The target was a transposase IS200-like domain-containing protein from Candidatus Roizmanbacteria.

Target sequence: MPTRKDIFINCREFHIFDRTLEDHDIFNDLKIWEMFLGAVKYYSYYIKVSFSDYRRMKENDRHVIVKHEMIKANKLVDIEYHMGMPNHYHFILKQLQDNGVIHCMSRALNSITRYYNRRHKRKGPIFLPQFRSVAILSAEQLVRTSGYIHLNPWKSGLVSSLQGLINYPTSSLGIYVGVKGSTWLRTEPVMRHFHYSGIEYKKYLIGKGISE

Starting minibinder sequence: MSKFEEVFELYRKLKRGEITRREFYRLLRENFGKDIYELADYFVDGDDPELRDEYDEQAKEEFGPLYEEYRRFRRR

Modelled complex:
Amino acid sequence: MPTRKDIFINCREFHIFDRTLEDHDIFNDLKIWEMFLGAVKYYSYYIKVSFSDYRRMKENDRHVIVKHEMIKANKLVDIEYHMGMPNHYHFILKQLQDNGVIHCMSRALNSITRYYNRRHKRKGPIFLPQFRSVAILSAEQLVRTSGYIHLNPWKSGLVSSLQGLINYPTSSLGIYVGVKGSTWLRTEPVMRHFHYSGIEYKKYLIGKGISE
Amino acid sequence: MSKFEEVFELYRKLKRGEITRREFYRLLRENFGKDIYELADYFVDGDDPELRDEYDEQAKEEFGPLYEEYRRFRRR
């Protein structure tokens, strides 16, 4: 298996994706998806305290972690996109510091695997040993990739319309089109090409064949 | 003859809806081994004319000669 840590270069976006072993539909449980997304957000910073320990802290102690550890100097990746299909996930991550993508994803995947196994009284891995990645090398590729991934629930038959796609509960599309806000998702690299207009981004997706 | 002919036939069945994604990957795991089971992610999740070249390039970098064998049997 490739051990190519050098494929993850600072200041570059990557499409990060993987599926569950045996294609179990674990993300149909929205609690599992929210726990996983929470872990990815948490480990997008370099923080030594585990996500599970952080979640068990009293609120005052968590505020200390947020104030002192969730700071720019510790940011390993920016999260630009997320999608939880029933049996696989997609992210677009921009690496900000050496080994940031691997560190973020490895800890997040380990965290959700332990959480899921405890919740379901099982043992063993849930995901493939190594997640998949594709480097995004241009703004045009970033825009195309964002559109392709946002359309996945429609292409998979899980939704039949653009409104259904916007309402898909694990998708970042609602933030892109402006029906939800976000303090942490970095949509700007894509949305600058649409004049920060959700209407223009929706028109782009309609041009890919989805109906309103 | 070639195992990639069999993999490609299974992938055509998946694209035609004759088997599910779950069944496709199960058959790969059971009959073709770990490397093909993992390589498939790049052509299943990169099956878009506008993205294919970038996904193929990453798969070639990661799997080398195995990917080149697959590519000879790939169809569009």

All structures and binding changes described here were predicted by computer, not measured.

The first design changed the binder's tyrosine 42 to valine and tyrosine 55 to phenylalanine. Tyr42, in helix 3, had rested on the target's Phe17, Arg132 and Val134 and hydrogen bonded to the Ser133 backbone. Tyr55, in helix 4, had lain against target His15, Phe17 and Val134, with a hydrogen bond to His15. The design ranked far lower than the starting sequence and had no reliable binding pose. Losing a ring and both hydroxyl groups probably undermined this shared patch, though neither mutation could be blamed alone.

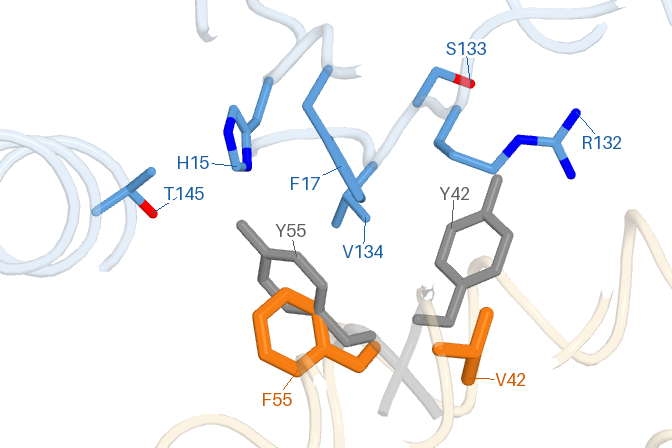
Tyrosine 42 to valine and tyrosine 55 to phenylalanine, overlaid on the earlier pose near target His15, Phe17 and Val134, with old side chains gray, new ones orange and target residues blue. These views use one predicted model apiece and draw its polar contacts as dashes; the discussion ignores those that don't recur across predictions.

The starting sequence remained the parent for arginine 29 to glutamine and leucine 51 to glutamate. Arg29, in helix 2, had touched target Glu22, while the loop residue Leu51 had nestled against target Arg144, Thr145 and Tyr148. This pair was predicted to weaken binding greatly, and the model could not place the binder with confidence. A charged group may have been a poor substitute for leucine against the tyrosine ring.

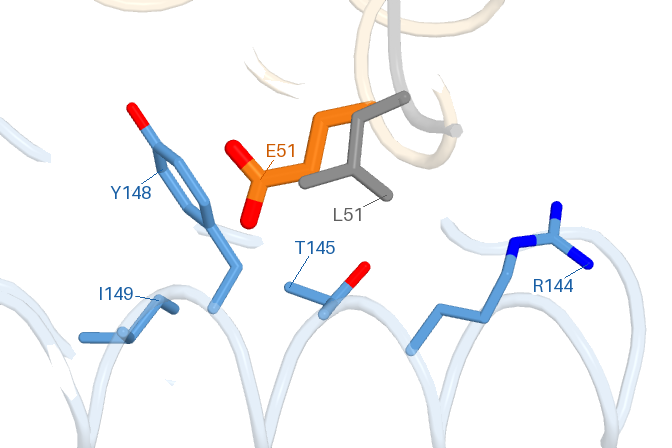
Leucine 51 to glutamate, overlaid on the earlier pose beside target Arg144, Thr145 and Tyr148.

Next came glycine 46 to alanine and aspartate 47 to serine, where helix 3 runs into the loop. Both old residues had only grazed target Tyr148. The design ranked far worse, with no dependable pose. Such light contacts did not explain the result, but glycine often lets a backbone turn at a helix end, so the loop's shape may have suffered.

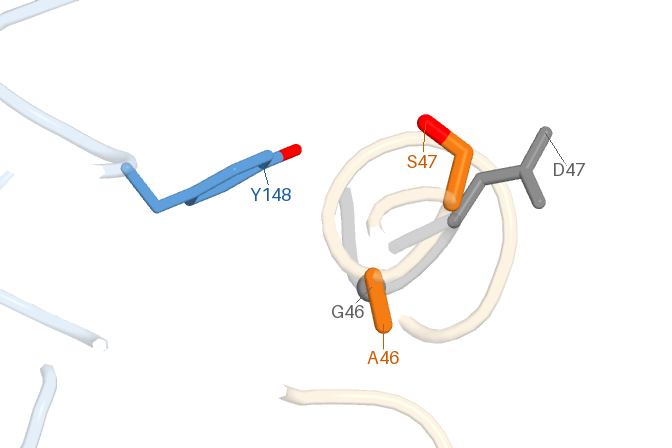
Glycine 46 to alanine and aspartate 47 to serine beside target Tyr148.

In helix 4, one design combined glutamine 58 to glycine with glutamate 62 to arginine. Gln58 had leaned on target Val134, and Glu62 had formed a salt bridge with target Arg132. The ranking hardly moved, and the parent sequence was kept. Gly58 only brushed target Ser133, while Arg62 hydrogen bonded to target Gln130 but sat near the like charges of Arg4 and Arg132. Gains and losses may have balanced, and neither original side chain appeared essential.

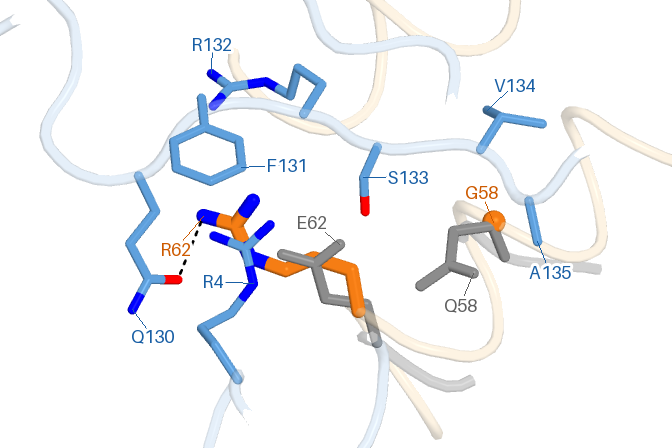
Glutamine 58 to glycine and glutamate 62 to arginine near target Arg4, Gln130, Arg132 and Val134.

Arginine 21 to leucine was then paired with glutamine 58 to tyrosine. Arg21, in helix 2, had touched target His88 and lain close to the positive Arg19, and Gln58 had contacted target Val134. Predicted binding was much worse, and no trustworthy pose emerged. The tyrosine may have been too bulky, or the leucine ill suited to polar surroundings.

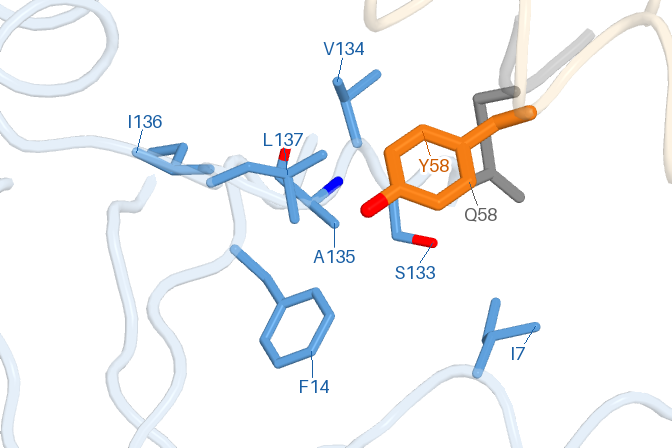
Glutamine 58 to tyrosine, overlaid on the earlier pose near target Ser133, Val134 and Ala135.

Another design carried arginine 29 to leucine and aspartate 41 to glutamate. Arg29 had met target Glu22. Asp41, in helix 3, had sat against target Arg19 and Arg132, forming a salt bridge with Arg19 despite the nearby negative Asp18. The design ranked lower than the parent sequence. Leu29 made only faint contact with target Leu21, and Glu41 bridged to Arg132 in place of Arg19. The binder's Tyr37 also lost its hydrogen bonds to Arg19, although that had happened without penalty when positions 58 and 62 changed, so the cause stayed uncertain.

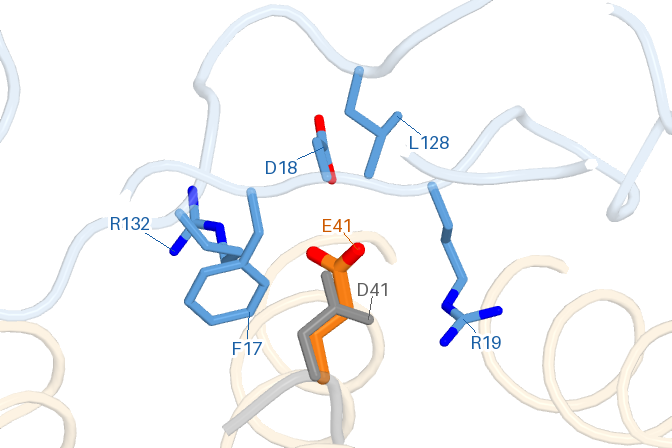
Aspartate 41 to glutamate among target Asp18, Arg19 and Arg132.

Arginine 22 to asparagine and leucine 51 to isoleucine followed. Arg22, in helix 2, had rested on target Asp23, and Leu51 on target Arg144, Thr145 and Tyr148. The pair was predicted to strengthen binding, and this design became the parent sequence. Asn22 kept the Asp23 contact and added hydrogen bonds to target Asp25 and Asn87, while Ile51 still lay on Arg144 and Tyr148. A short amide that can both donate and accept hydrogen bonds plausibly suited this polar loop region, though the isoleucine may also have contributed.

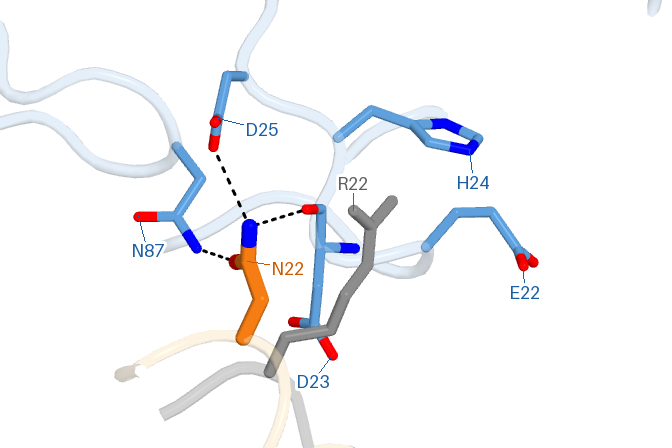
Arginine 22 to asparagine beside target Asp23, Asp25 and Asn87.

On that background, a design introduced arginine 21 to aspartate and aspartate 45 to glutamate. Arg21 had been hydrogen bonded to target His88, and Asp45, in helix 3, had contacted target Phe17 and His90. It ranked higher, so both mutations joined the parent sequence. Asp21 formed a salt bridge with target Arg19 and a hydrogen bond with Asn87. The longer Glu45 kept the old contacts, reached target His15 and hydrogen bonded to Asn152. An opposite charge beside Arg19 and extra reach at position 45 were both likely benefits.

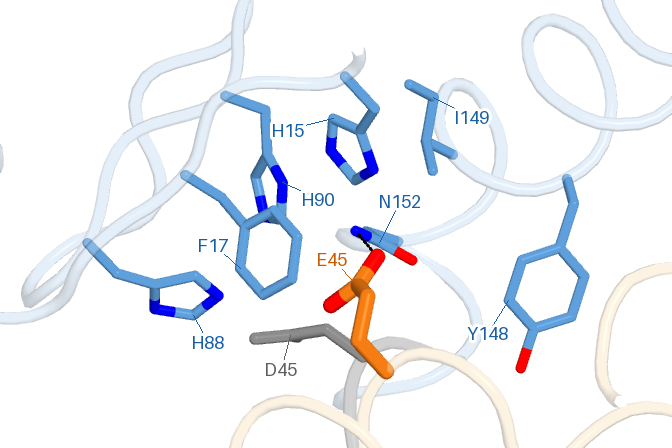
Aspartate 45 to glutamate near target His15, Phe17, His90 and Asn152.

The next mutations were aspartate 41 to phenylalanine and phenylalanine 63 to tyrosine. Asp41 by then bridged both target Arg19 and Arg132, whereas Phe63, in helix 4, had no lasting target contact. Predicted binding was essentially unchanged, and neither mutation was retained. Phe41 lay against target Arg19, Leu128 and Arg132, and Tyr63 hydrogen bonded to Arg132. These contacts, with relief from the repulsion of target Asp18, may have offset the lost salt bridges.

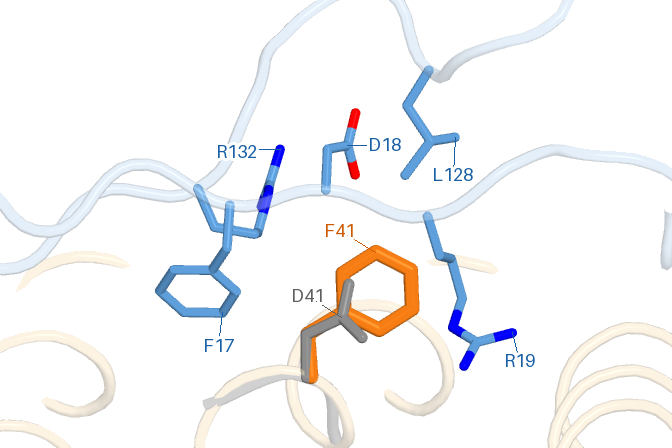
Aspartate 41 to phenylalanine among target Asp18, Arg19, Leu128 and Arg132.

Glutamate 45 to methionine was tested with glutamate 54 to leucine. Glu45 had touched target His15, Phe17 and His90 and hydrogen bonded to Asn152. Glu54, in helix 4, had contacted target Gln141 and formed a salt bridge with Arg144. The design was predicted to bind worse than the parent sequence. Met45 kept the ring contacts and added target Tyr148, and Leu54 lay on target Val134, but the hydrogen bond and salt bridge were gone. Added nonpolar contact was evidently not enough, perhaps because position 45 preferred an acid.

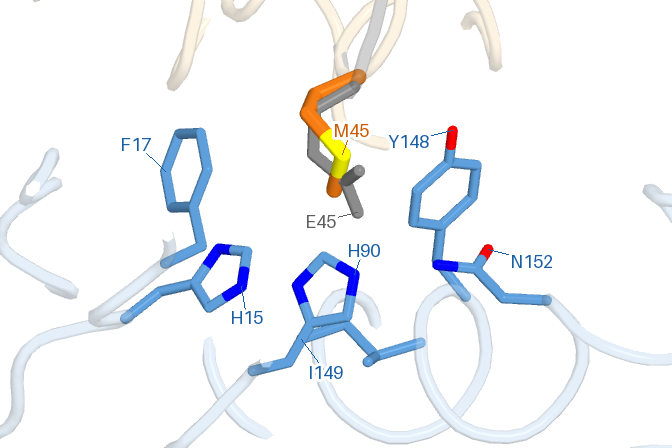
Glutamate 45 to methionine near target His15, Phe17, His90, Tyr148 and Asn152.

Within helix 3, a design made aspartate 35 to phenylalanine and tyrosine 42 to threonine. Asp35 had stayed clear of the target, while Tyr42 had covered target Phe17, Arg132 and Val134 and bonded to the Ser133 backbone. It ranked far below the parent sequence. Phe35 found no stable partner, and Thr42 offered only a hydrogen bond to Arg132. As with valine earlier, a small side chain probably could not fill the space left by the ring.

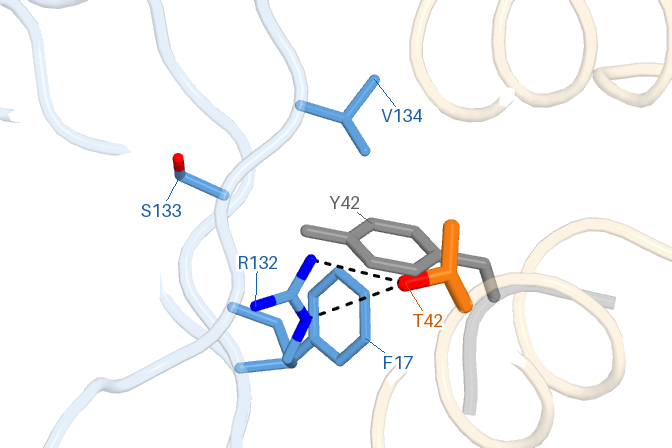
Tyrosine 42 to threonine beside target Phe17, Arg132, Ser133 and Val134.

Asparagine 22 to arginine, a reversion, came with aspartate 48 to glycine. Asn22 had hydrogen bonded to target Asp25 and Asn87. Asp48, in the loop, had rested on target Tyr148 and formed a salt bridge with Lys155. The ranking fell sharply, and the binder's position became uncertain. Since the starting sequence had docked with Arg22, suspicion fell more on the glycine, which removed a charge and may have loosened the loop.

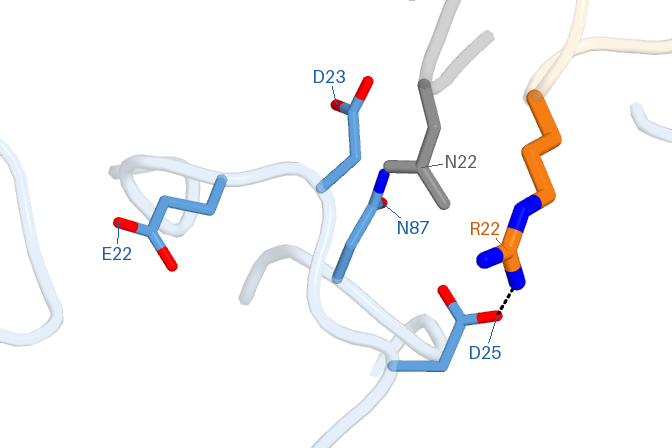
Asparagine 22 to arginine near target Asp23, Asp25 and Asn87.

The following design changed glutamate 50 to leucine and glutamate 62 to leucine. The loop residue Glu50 had formed a salt bridge with target Lys208 and a backbone hydrogen bond to Arg144, while Glu62 by then merely skimmed target Arg132. The mutations were predicted to weaken binding severely, leaving no convincing pose. Position 62 had already tolerated arginine, so losing the acid at position 50 was the likelier cause.

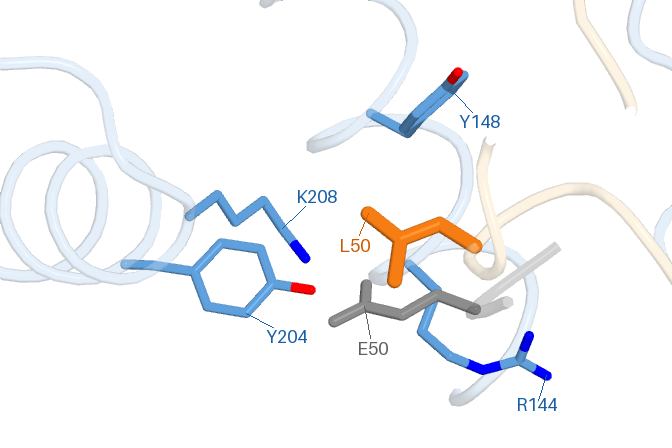
Glutamate 50 to leucine, overlaid on the earlier pose near target Arg144 and Lys208.

Aspartate 41 to glutamate was tried again, now with tyrosine 55 to aspartate. Asp41 had paired with target Arg19 and Arg132, and Tyr55 had sat on target His15, Phe17 and Val134. This design ranked much worse and could not be docked reliably. Glu41 had previously allowed a defined pose, which pointed to the swap of an aromatic ring for a small charge on a largely nonpolar patch.

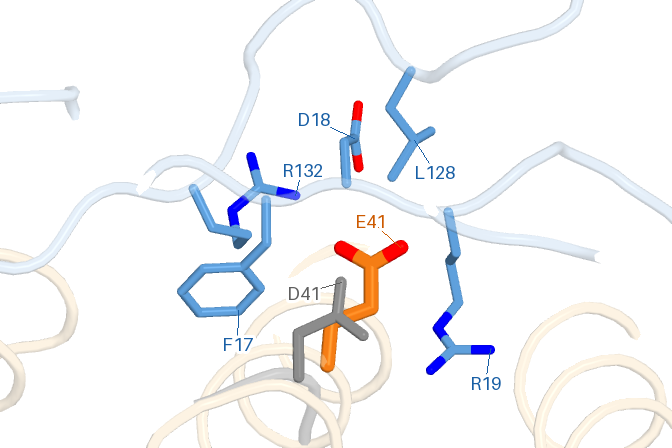
Aspartate 41 to glutamate, overlaid on the earlier pose between target Arg19 and Arg132.

In the loop, aspartate 48 to tryptophan accompanied isoleucine 51 to threonine. Asp48 had engaged target Tyr148 and Lys155, and Ile51 had lain against target Arg144 and Tyr148. The design was predicted to bind far worse, without a settled pose. Tryptophan added bulk and removed a charge, while threonine was smaller and more polar than isoleucine. Either could have spoiled the fit around Tyr148.

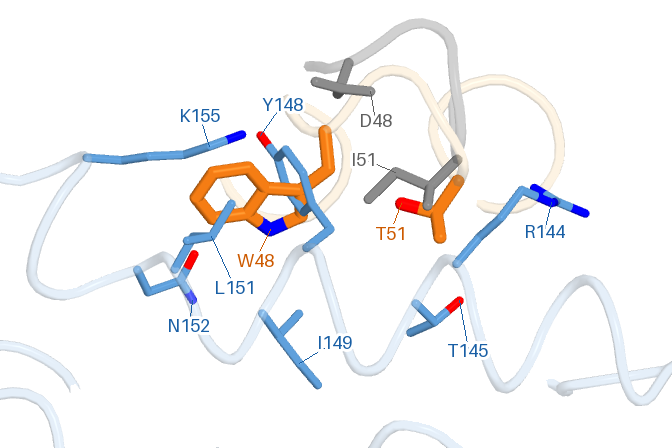
Aspartate 48 to tryptophan and isoleucine 51 to threonine, overlaid on the earlier pose near target Arg144, Tyr148 and Lys155.

A further design made tyrosine 25 to phenylalanine and glutamate 38 to aspartate. Tyr25, in helix 2, had leaned on target Arg19. Glu38, in helix 3, had touched target Leu128 and formed a salt bridge with Arg132. It ranked level with the parent sequence, which stayed in place. Phe25 kept the Arg19 contact, and the shorter Asp38 still touched Arg132 without bridging to it. Neither the hydroxyl nor that salt bridge seemed to matter much.

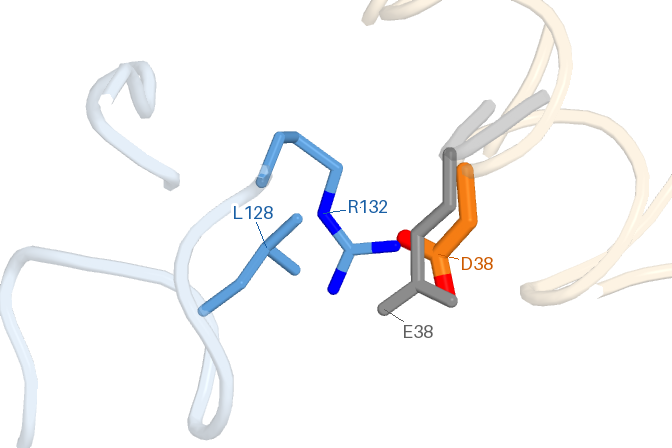
Glutamate 38 to aspartate beside target Leu128 and Arg132.

Tyrosine 37 to aspartate was combined with tyrosine 55 to lysine. Tyr37, in helix 3, had lain on target Arg19 and Leu128 and hydrogen bonded to the Thr20 backbone, while Tyr55 had covered target His15, Phe17 and Val134. The design ranked far lower, and no credible pose was found. Charged side chains probably could not replace the broad ring contacts. This matched the other mutations at position 55, although none was tested alone.

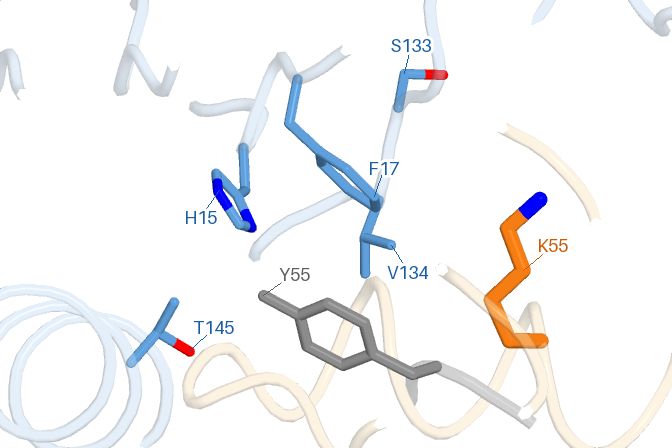
Tyrosine 55 to lysine, overlaid on the earlier pose near target His15, Phe17 and Val134.

Lysine 34 to aspartate was made together with glutamate 54 to alanine. Lys34, in helix 3, had no persistent target contact, and Glu54 had touched target Gln141 and bridged to Arg144. The design was predicted to bind better and became the parent sequence. Asp34 contacted target Leu128, while Ala54 lightly brushed target Val134, Ala135 and Gln141. Elsewhere, the binder's Tyr37 regained a hydrogen bond to the target's Arg19 backbone, and Glu45 lost its bond to target Asn152. The contacts did not clearly explain the gain, but an acid may have suited the arginine-rich surface better than lysine, and the Glu54 salt bridge appeared dispensable.

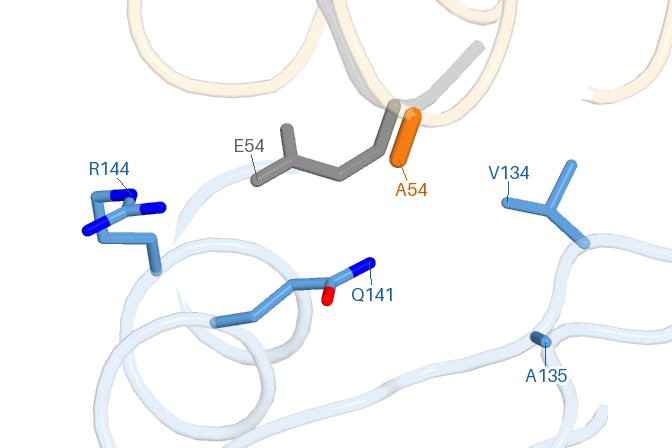
Glutamate 54 to alanine near target Val134, Ala135, Gln141 and Arg144.

That design was the best overall, ranking far higher than the starting sequence with a confidently predicted interface. It carried Asp21, Asn22, Asp34, Glu45, Ile51 and Ala54.

Final sequence: MSKFEEVFELYRKLKRGEITDNEFYRLLRENFGDDIYELADYFVEGDDPEIRDAYDEQAKEEFGPLYEEYRRFRRR

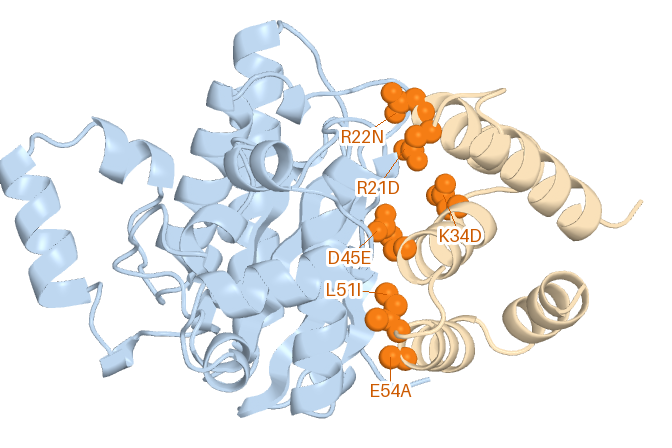
The final complex, with the target pale blue, the binder pale orange and side chains that differ from the start as orange spheres.

Because mutations came in pairs, preferences at single positions remained inferences. The predictions favored keeping Tyr42 and Tyr55 over the target's His15, Phe17 and Val134 patch, and probably Tyr37 against target Arg19 and Leu128. In the binder's loop, they favored acids at positions 48 and 50, near target Lys155 and Lys208, and a branched hydrophobic residue at position 51 against target Tyr148. They also favored Asp21 and Glu45 within reach of target Arg19, Asn22 beside target Asp25 and Asn87, and Asp34 together with a small residue at position 54.

Binder positions 25, 38, 41, 62 and 63 accepted some substitutions without a net gain. The changes to avoid, on these predictions, were replacing the central tyrosines, altering Gly46 and Asp47, removing the loop's acids, making position 51 polar and possibly adding bulk at position 58.